The target was a HicB family antitoxin from a type II toxin-antitoxin system in Cyanobacterium: MNNLFLYSFEIRPLREEEGGGYLISFPDFNECISDGETPEEAMKNGFDALQETINALESMGFPIPKPLSSKKNKDNFIQQIPENLYQRLETLAKKEKMTINSLINSLLEESLTKKETKIAS

The starting design was a 63-residue minibinder: SRRRRRKRLKRRIRIYRRRLEFYAEALEIARRQGNPERVERVERIYRKAMRTYERLVRELEAV

Predicted complex (target, then binder):
Amino acid sequence: MNNLFLYSFEIRPLREEEGGGYLISFPDFNECISDGETPEEAMKNGFDALQETINALESMGFPIPKPLSSKKNKDNFIQQIPENLYQRLETLAKKEKMTINSLINSLLEESLTKKETKIAS
Amino acid sequence: SRRRRRKRLKRRIRIYRRRLEFYAEALEIARRQGNPERVERVERIYRKAMRTYERLVRELEAV
């Protein structure tokens, strides 16, 4: 399961009485959640937790939930992307002859690599 | 604030407690199956989560 981004996730801000920050959750999994001080940090921590959850399920011999395995998860993913951004991604994906998910993964990998290289430079 | 930091630490401790419960179950099952690669992988995940959990508990006590 190399493309973890295919799993739906929800990011919501946490209220002051909750301690602030952002919470990320993965509806396809039972209680796979994490947090961060920014949405980017919550995503990083969340996908780390998702990978660990999958590894644990594999060690138990349990089936791994498939991406977009519920209608609710599919709807949540669409609602998290502004419509104009989604249309821009869709148009570019067609031009590049890629699926929209492959394009999104490529863009995220490039951005993360750039930030990681900046720390080393 | 001190109150906000306590709420954040309590939330994170709860998250890691649930992770540890899940990873401990996974580790027990992997050991019964006799698969050393699975055991080593889950044991590493468990130890990492346990270290983080213990750190969070100490931080909450210091707040």

The site ran from an acidic stretch of the target at Glu16 to Glu18, across a strand spanning Ile33 to Gly36, to a helix carrying Glu52, Ala56 and Met60. The binder's first helix lay along it, presenting arginines to the acidic stretch and strand, and mostly nonpolar side chains to the target helix. The binder's second helix also met that target helix. All structures and outcomes described here were computed, and none has been tested in the lab.

Each round edited the best binder so far, called the reference. Round 1 put asparagine in place of Gln33 and glutamate in place of Arg41, and the pair was predicted to strengthen binding. Gln33, on the first helix, had hydrogen bonded to the backbone of target Met60, whereas the shorter asparagine only grazed that area. On the second helix, Arg41 had lacked a stable partner, but glutamate rested against target Asn55 and hydrogen bonded to it. That bond may explain the gain, although neither edit was tested alone. Both were carried forward.

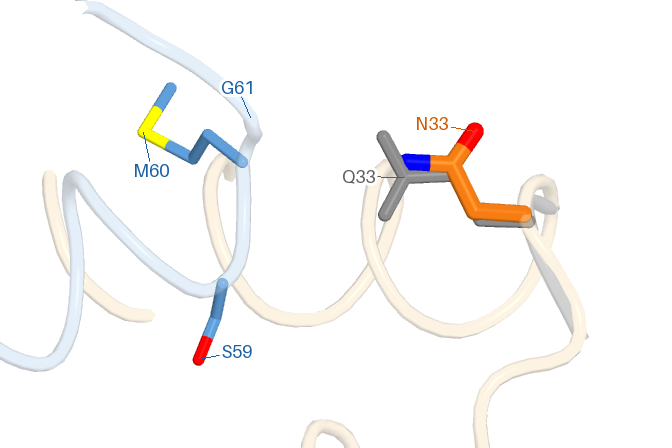
Asparagine (orange) in place of Gln33 (gray), with target Ser59, Met60 and Gly61 in blue. Dashes in these pictures mark polar contacts in a single prediction; the text follows the consensus of the predictions, so the two can differ.

In round 2, alanine in place of Lys7 was predicted to strengthen binding. The lysine, early in the first helix, had leaned on target Glu17. Alanine only brushed target Glu17 to Gly19, while binder Arg8 gained contact with target Gly19. A smaller side chain may have let this end of the helix settle better. The alanine joined the reference.

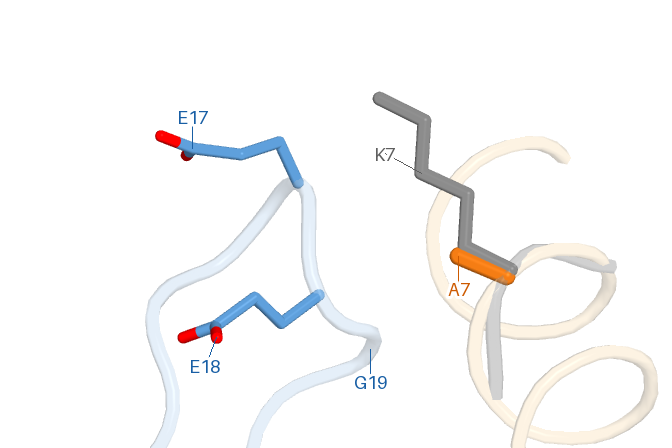
Alanine in place of Lys7 near target Glu17, Glu18 and Gly19, with the old binder laid onto the new pose.

Round 3 tried threonine in place of Glu28, which left predicted binding about the same. Neither side chain at this first-helix position kept up any contact with the target, so there was little to gain or lose. The reference stayed as it was.

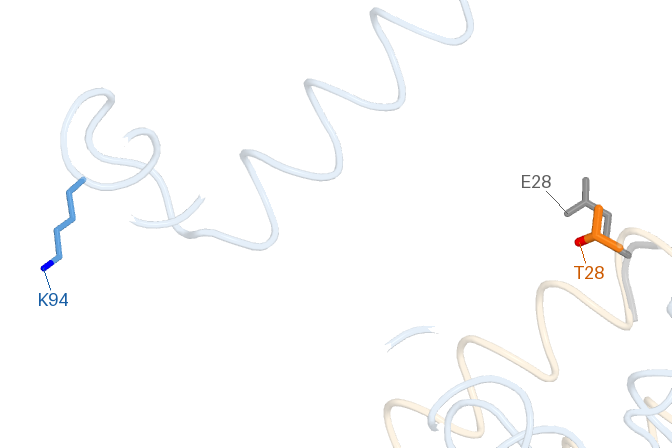
Threonine in place of Glu28, shown with target Lys94.

Leucine in place of Ile29, in round 4, was predicted to weaken binding. Both isomers sat against target Met60, and binder Tyr23 even added a contact with target Glu52, so the contacts did not explain the loss. Isoleucine branches closer to the backbone and perhaps fitted the methionine better. It was retained.

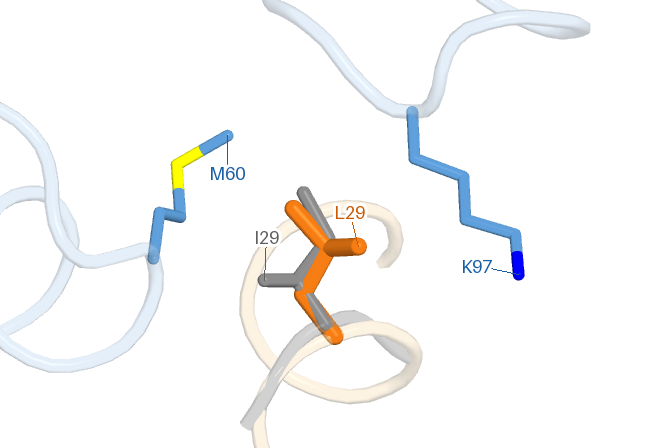
Leucine in place of Ile29 with target Met60 and Lys97, the old binder overlaid on the new pose.

Round 5 placed leucine in place of Arg12 and was predicted to weaken binding. The arginine had lain against Asp35 on the target strand and formed a salt bridge with it. Leucine preserved the touch but had no charge to offer, and neighbouring binder Arg11 also lost its close fit against that aspartate. This acidic spot seemed to prefer a positive partner, and the edit was dropped.

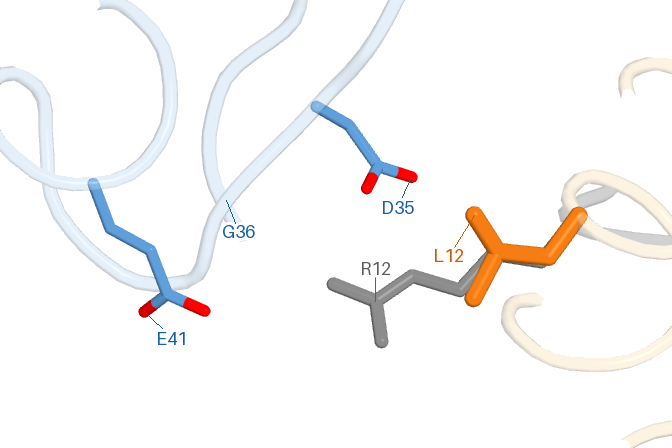
Leucine in place of Arg12, with target Asp35, Gly36 and Glu41.

Round 6 combined lysine in place of Ser1, histidine in place of Arg8, tryptophan in place of Ile29 and asparagine in place of Ile45. Together they were predicted to weaken binding greatly. Lysine lost the serine's faint contact with target Glu16, and histidine stayed against target Gly19 but gave up the salt bridge to target Glu37. Tryptophan reached target Met60 and Glu83, while asparagine still met target Glu52. The lost salt bridge was a plausible cause, but the blame could not be assigned to one edit. None was kept.

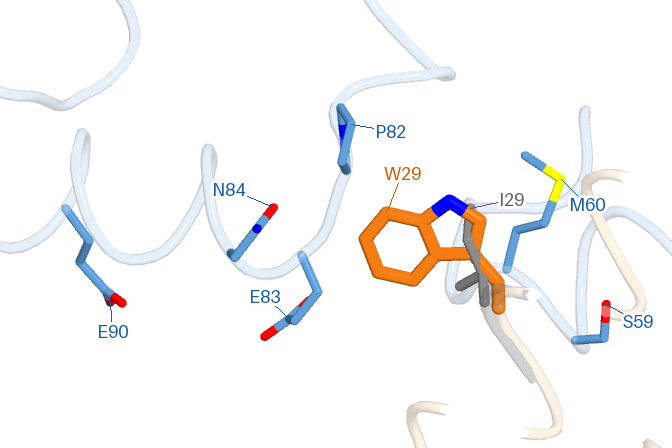
Tryptophan in place of Ile29, with target residues including Ser59, Met60 and Glu83.

With glutamate in place of Ile29, round 7 was predicted to weaken binding. The new side chain still lay on target Met60, and the backbone of binder Ala26 gained a hydrogen bond to target Ser59. A charged group probably made a poor neighbour for methionine, though the earlier leucine result suggested that shape mattered too. Ile29 stayed.

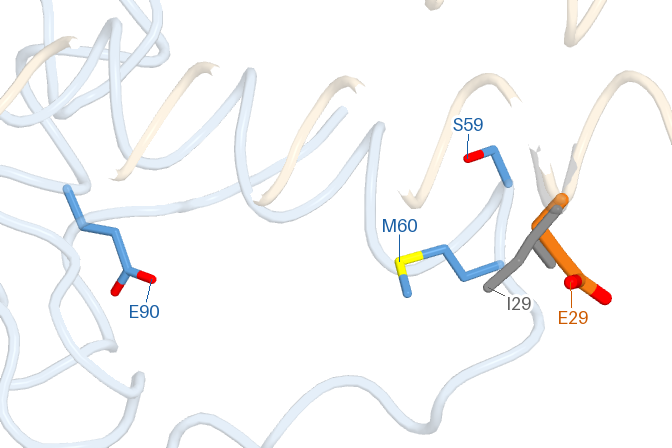
Glutamate in place of Ile29, with target Ser59, Met60 and Glu90.

Round 8 put serine in place of Arg11, an edit predicted to weaken binding sharply. Arginine had stretched across target Leu14 and Asp35, pairing with the aspartate's charge and hydrogen bonding to the backbone of target Glu18. Serine, short and neutral, hardly reached the surface. Binder Arg8 picked up a salt bridge to target Asp35, apparently without making up the difference, and the edit was discarded.

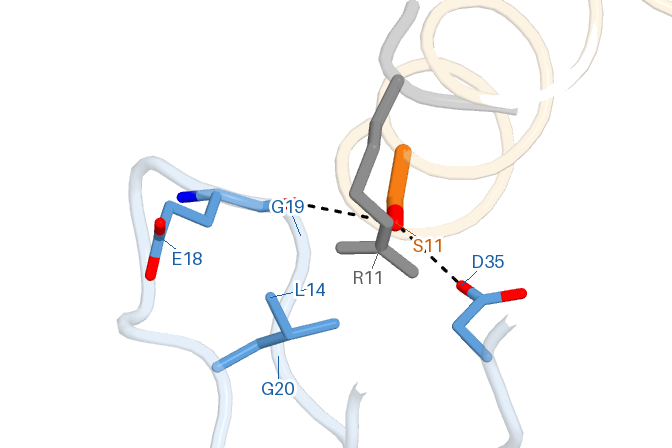
Serine in place of Arg11, with target Leu14, Glu18 to Gly20 and Asp35.

Glycine in place of Arg38 came in round 9 and was predicted to strengthen binding. In the reference, this second-helix arginine had touched target Glu58 and Ser59, with a salt bridge to the glutamate. Glycine surrendered nearly all of that, but binder Asn33 and Asn35 gained hydrogen bonds to the backbone of target Met60 and Ser59, respectively. Removing bulk may have let the turn between the binder's helices draw closer. This design became the reference.

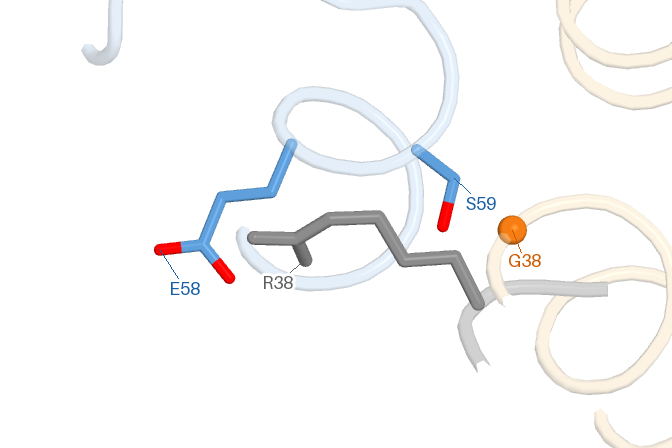
Glycine in place of Arg38, beside target Glu58 and Ser59.

Round 10 paired leucine in place of Arg19 with methionine in place of Asn33, and binding was predicted to weaken greatly. Arg19 had hydrogen bonded to target Ser34 and the backbone of target Ile33, whereas leucine found no lasting partner. Methionine lost the asparagine's bond to the backbone of target Met60. Binder Phe22 also came away from target Thr53 and Leu57, suggesting that the disturbance spread beyond the lost polar contacts. Neither edit was adopted.

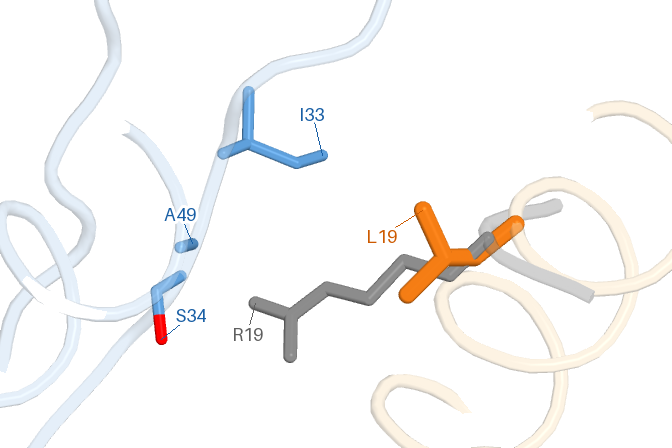
Leucine in place of Arg19, with target Ile33, Ser34 and Ala49.

In round 11, phenylalanine in place of Tyr23 made little difference to predicted binding. Without the hydroxyl, the hydrogen bond to target Glu52 vanished, but the ring lay against both that residue and target Ala56. Binder Arg19 meanwhile traded its bonds to the strand for a hydrogen bond to the backbone of target Ala49 and a salt bridge with target Glu52. These exchanges may have balanced out. The reference kept its tyrosine.

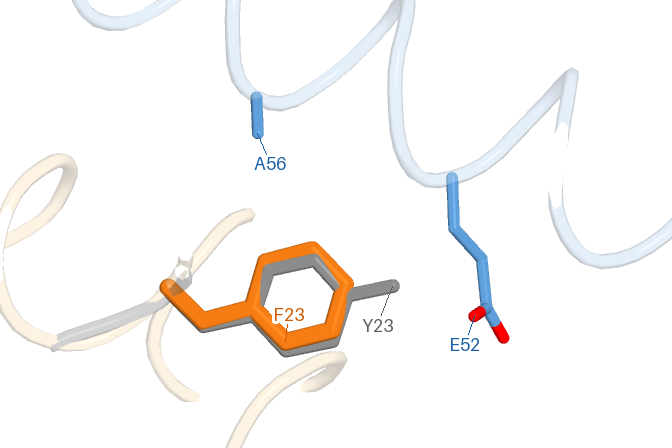
Phenylalanine in place of Tyr23, beside target Glu52 and Ala56.

Round 12 brought phenylalanine in place of Ala7, lysine in place of Arg11, asparagine in place of Arg12 and leucine in place of Ile29. The set was predicted to weaken binding by a wide margin. Phenylalanine only skimmed target Glu18, where alanine had by now settled. Lysine kept the salt bridge to target Asp35 but lost arginine's contact with target Leu14 and its bonds to the backbone of target Glu18 and Gly20. Asparagine offered the same aspartate a hydrogen bond instead of a salt bridge, and leucine still met target Met60 and Phe62. Several edits could have contributed, including the leucine, which had fared worse on its own. All were dropped.

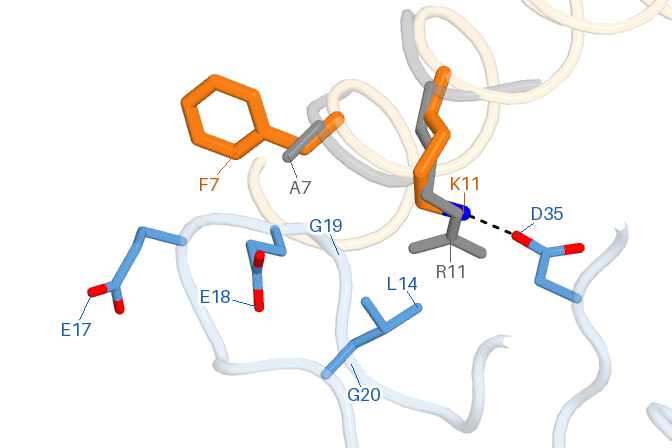
Lysine in place of Arg11 and phenylalanine in place of Ala7, with target Leu14, Glu17 to Gly20 and Asp35.

Glutamine in place of Arg19, in round 13, was predicted to weaken binding severely. Although glutamine can donate hydrogen bonds, it made only glancing contact with target Ile33 and Ala49, and the bonds to the strand disappeared. Binder Tyr23 also lost its hydrogen bond to target Glu52. Polarity alone seemed insufficient without arginine's reach or charge, and Arg19 remained.

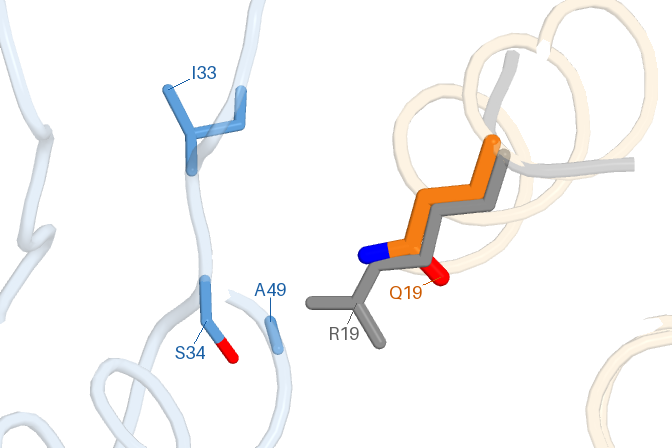
Glutamine in place of Arg19, with target Ile33, Ser34 and Ala49.

Round 14 repeated serine in place of Arg11, now on the reference carrying Gly38, and was predicted to weaken binding, though less drastically than before. The salt bridge to target Asp35 went, along with the bonds to the backbone of target Glu18 and Gly20. Binder Arg8 again paired with the aspartate, but binder Arg4 slipped off target Glu16 and binder Arg19 lost its bond to target Ser34. Arg11 appeared to help position the wider helix, and it was retained.

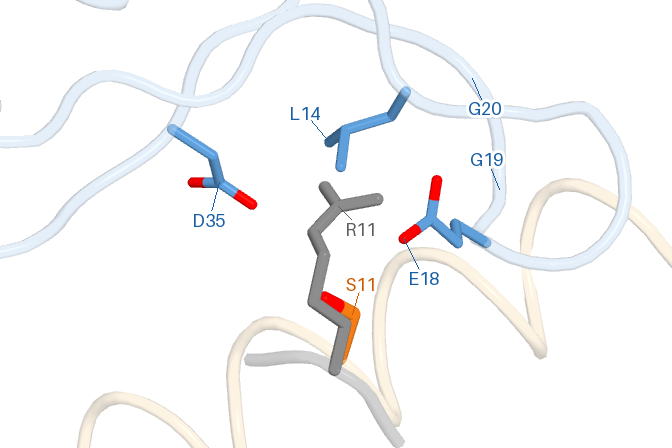
Serine in place of Arg11, among target Leu14, Glu18, Gly19, Gly20 and Asp35.

Round 15 combined glutamate in place of Arg3, glycine in place of Arg18, alanine in place of Val42 and leucine in place of Ile45. This group was predicted to strengthen binding. Position 3 had no regular partner before or after, glycine gave up a salt bridge to target Glu31, and position 42 remained at the fringe near target Ser59. Where isoleucine had met only target Glu52, leucine spread onto target Asn55 and Ala56 as well. That broader fit was a likely contributor, though it was never isolated. All four edits entered the reference.

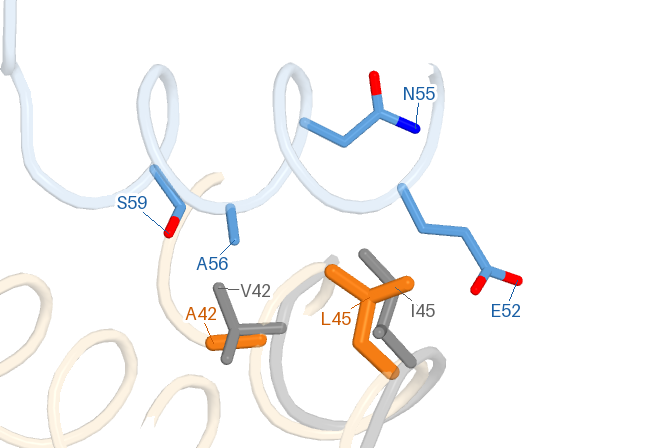
Leucine in place of Ile45 and alanine in place of Val42 with target Glu52, Asn55, Ala56 and Ser59, the old binder laid onto the new pose.

Asparagine in place of Glu41 left predicted binding essentially level in round 16. The glutamate's hydrogen bond and contact with target Asn55 gave way to a light touch on target Ser59, while the backbone of binder Gly38 gained a hydrogen bond to that serine. One polar contact may have stood in for another. The reference was unchanged.

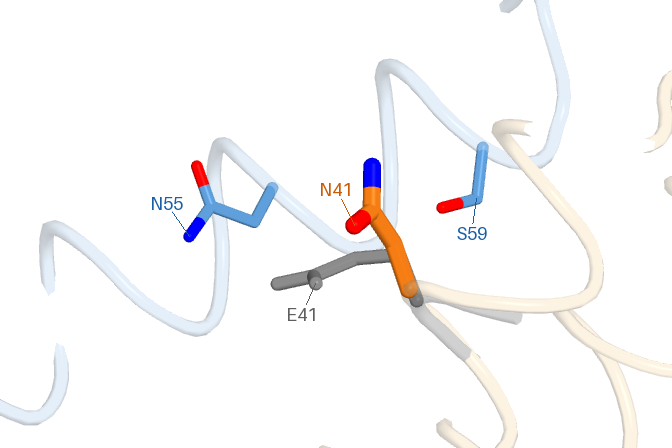
Asparagine in place of Glu41, near target Asn55 and Ser59.

Round 17 tried valine in place of Ala7, with no appreciable effect on predicted binding. Valine kept the contact with target Glu18 and extended it to target Gly19. There seemed to be room for a slightly larger side chain but no reward for it, so alanine stayed.

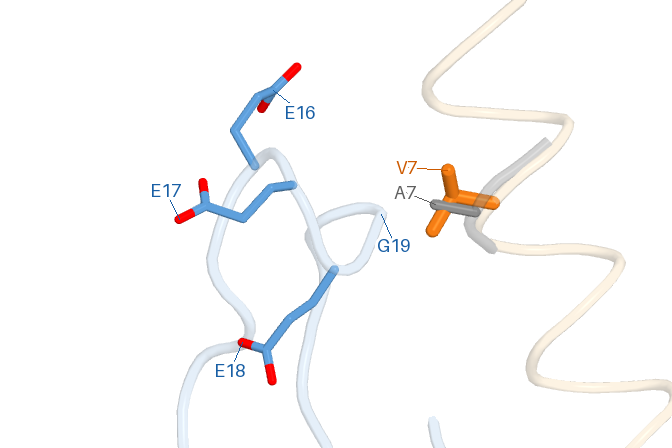
Valine in place of Ala7, beside target Glu16 to Gly19.

Round 18 put glutamine in place of Arg4 and glutamate in place of Leu45, which together were predicted to weaken binding greatly. Glutamine still lay against target Glu16 and Gly19 but lost the salt bridges to target Glu16 and Glu37. Glutamate exchanged leucine's fit along the target helix for a negative charge close to target Glu52. Both edits plausibly clashed with the needs of an acidic surface, but their effects could not be separated. Neither was kept.

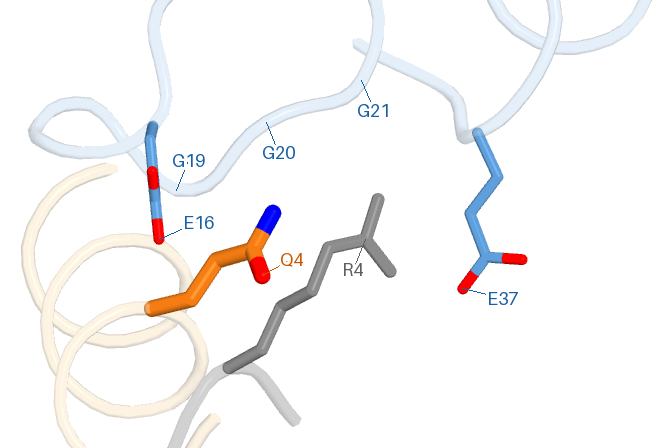
Glutamine in place of Arg4, with target Glu16, Gly19 to Gly21 and Glu37.

The best design overall was the one from round 15: SRERRRARLKRRIRIYRGRLEFYAEALEIARRNGNPEGVEEAERLYRKAMRTYERLVRELEAV

It differed from the start by carrying Glu3, Ala7, Gly18, Asn33, Gly38, Glu41, Ala42 and Leu45. Collectively these edits were predicted to strengthen binding greatly, and the interface was modelled with confidence.

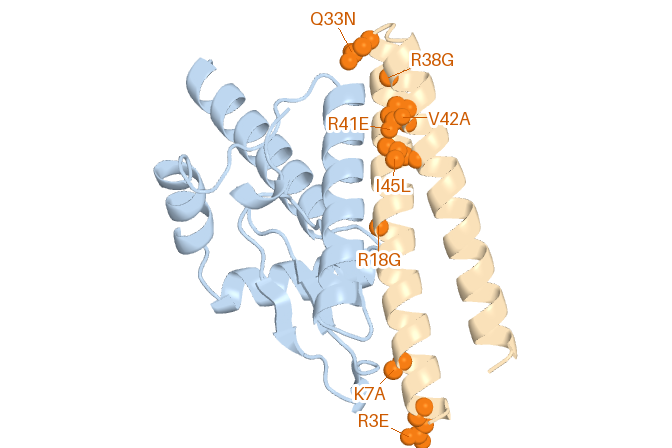
The whole final complex, with the target pale blue, the binder pale orange and the side chains that differ from the start as orange spheres.

For this target, the predictions favored a binder with arginines facing the acidic stretch and the strand. The clearest cases were binder Arg11 and Arg12 at target Asp35, and binder Arg19 at target Ile33 and Ser34, where shorter, neutral replacements each fared worse. Binder Arg4 and Arg8 supplied further salt bridges, though they were only edited alongside other positions. Positive charge was not favored everywhere: alanine or valine suited binder position 7, and glycine outdid arginine at position 38, near the bonds that binder Asn33 and Asn35 made to the target backbone.

Against the target helix, the favored design was largely nonpolar, with Phe22 over target Thr53, Ala56, Leu57 and Met60, either tyrosine or phenylalanine at binder position 23, Ile29 on target Met60, and Leu45 across target Glu52, Asn55 and Ala56. The predictions argued against shortening the arginines that reached the strand, against exchanging binder Ile29 even for leucine and, more tentatively, against setting a negative charge beside target Glu52.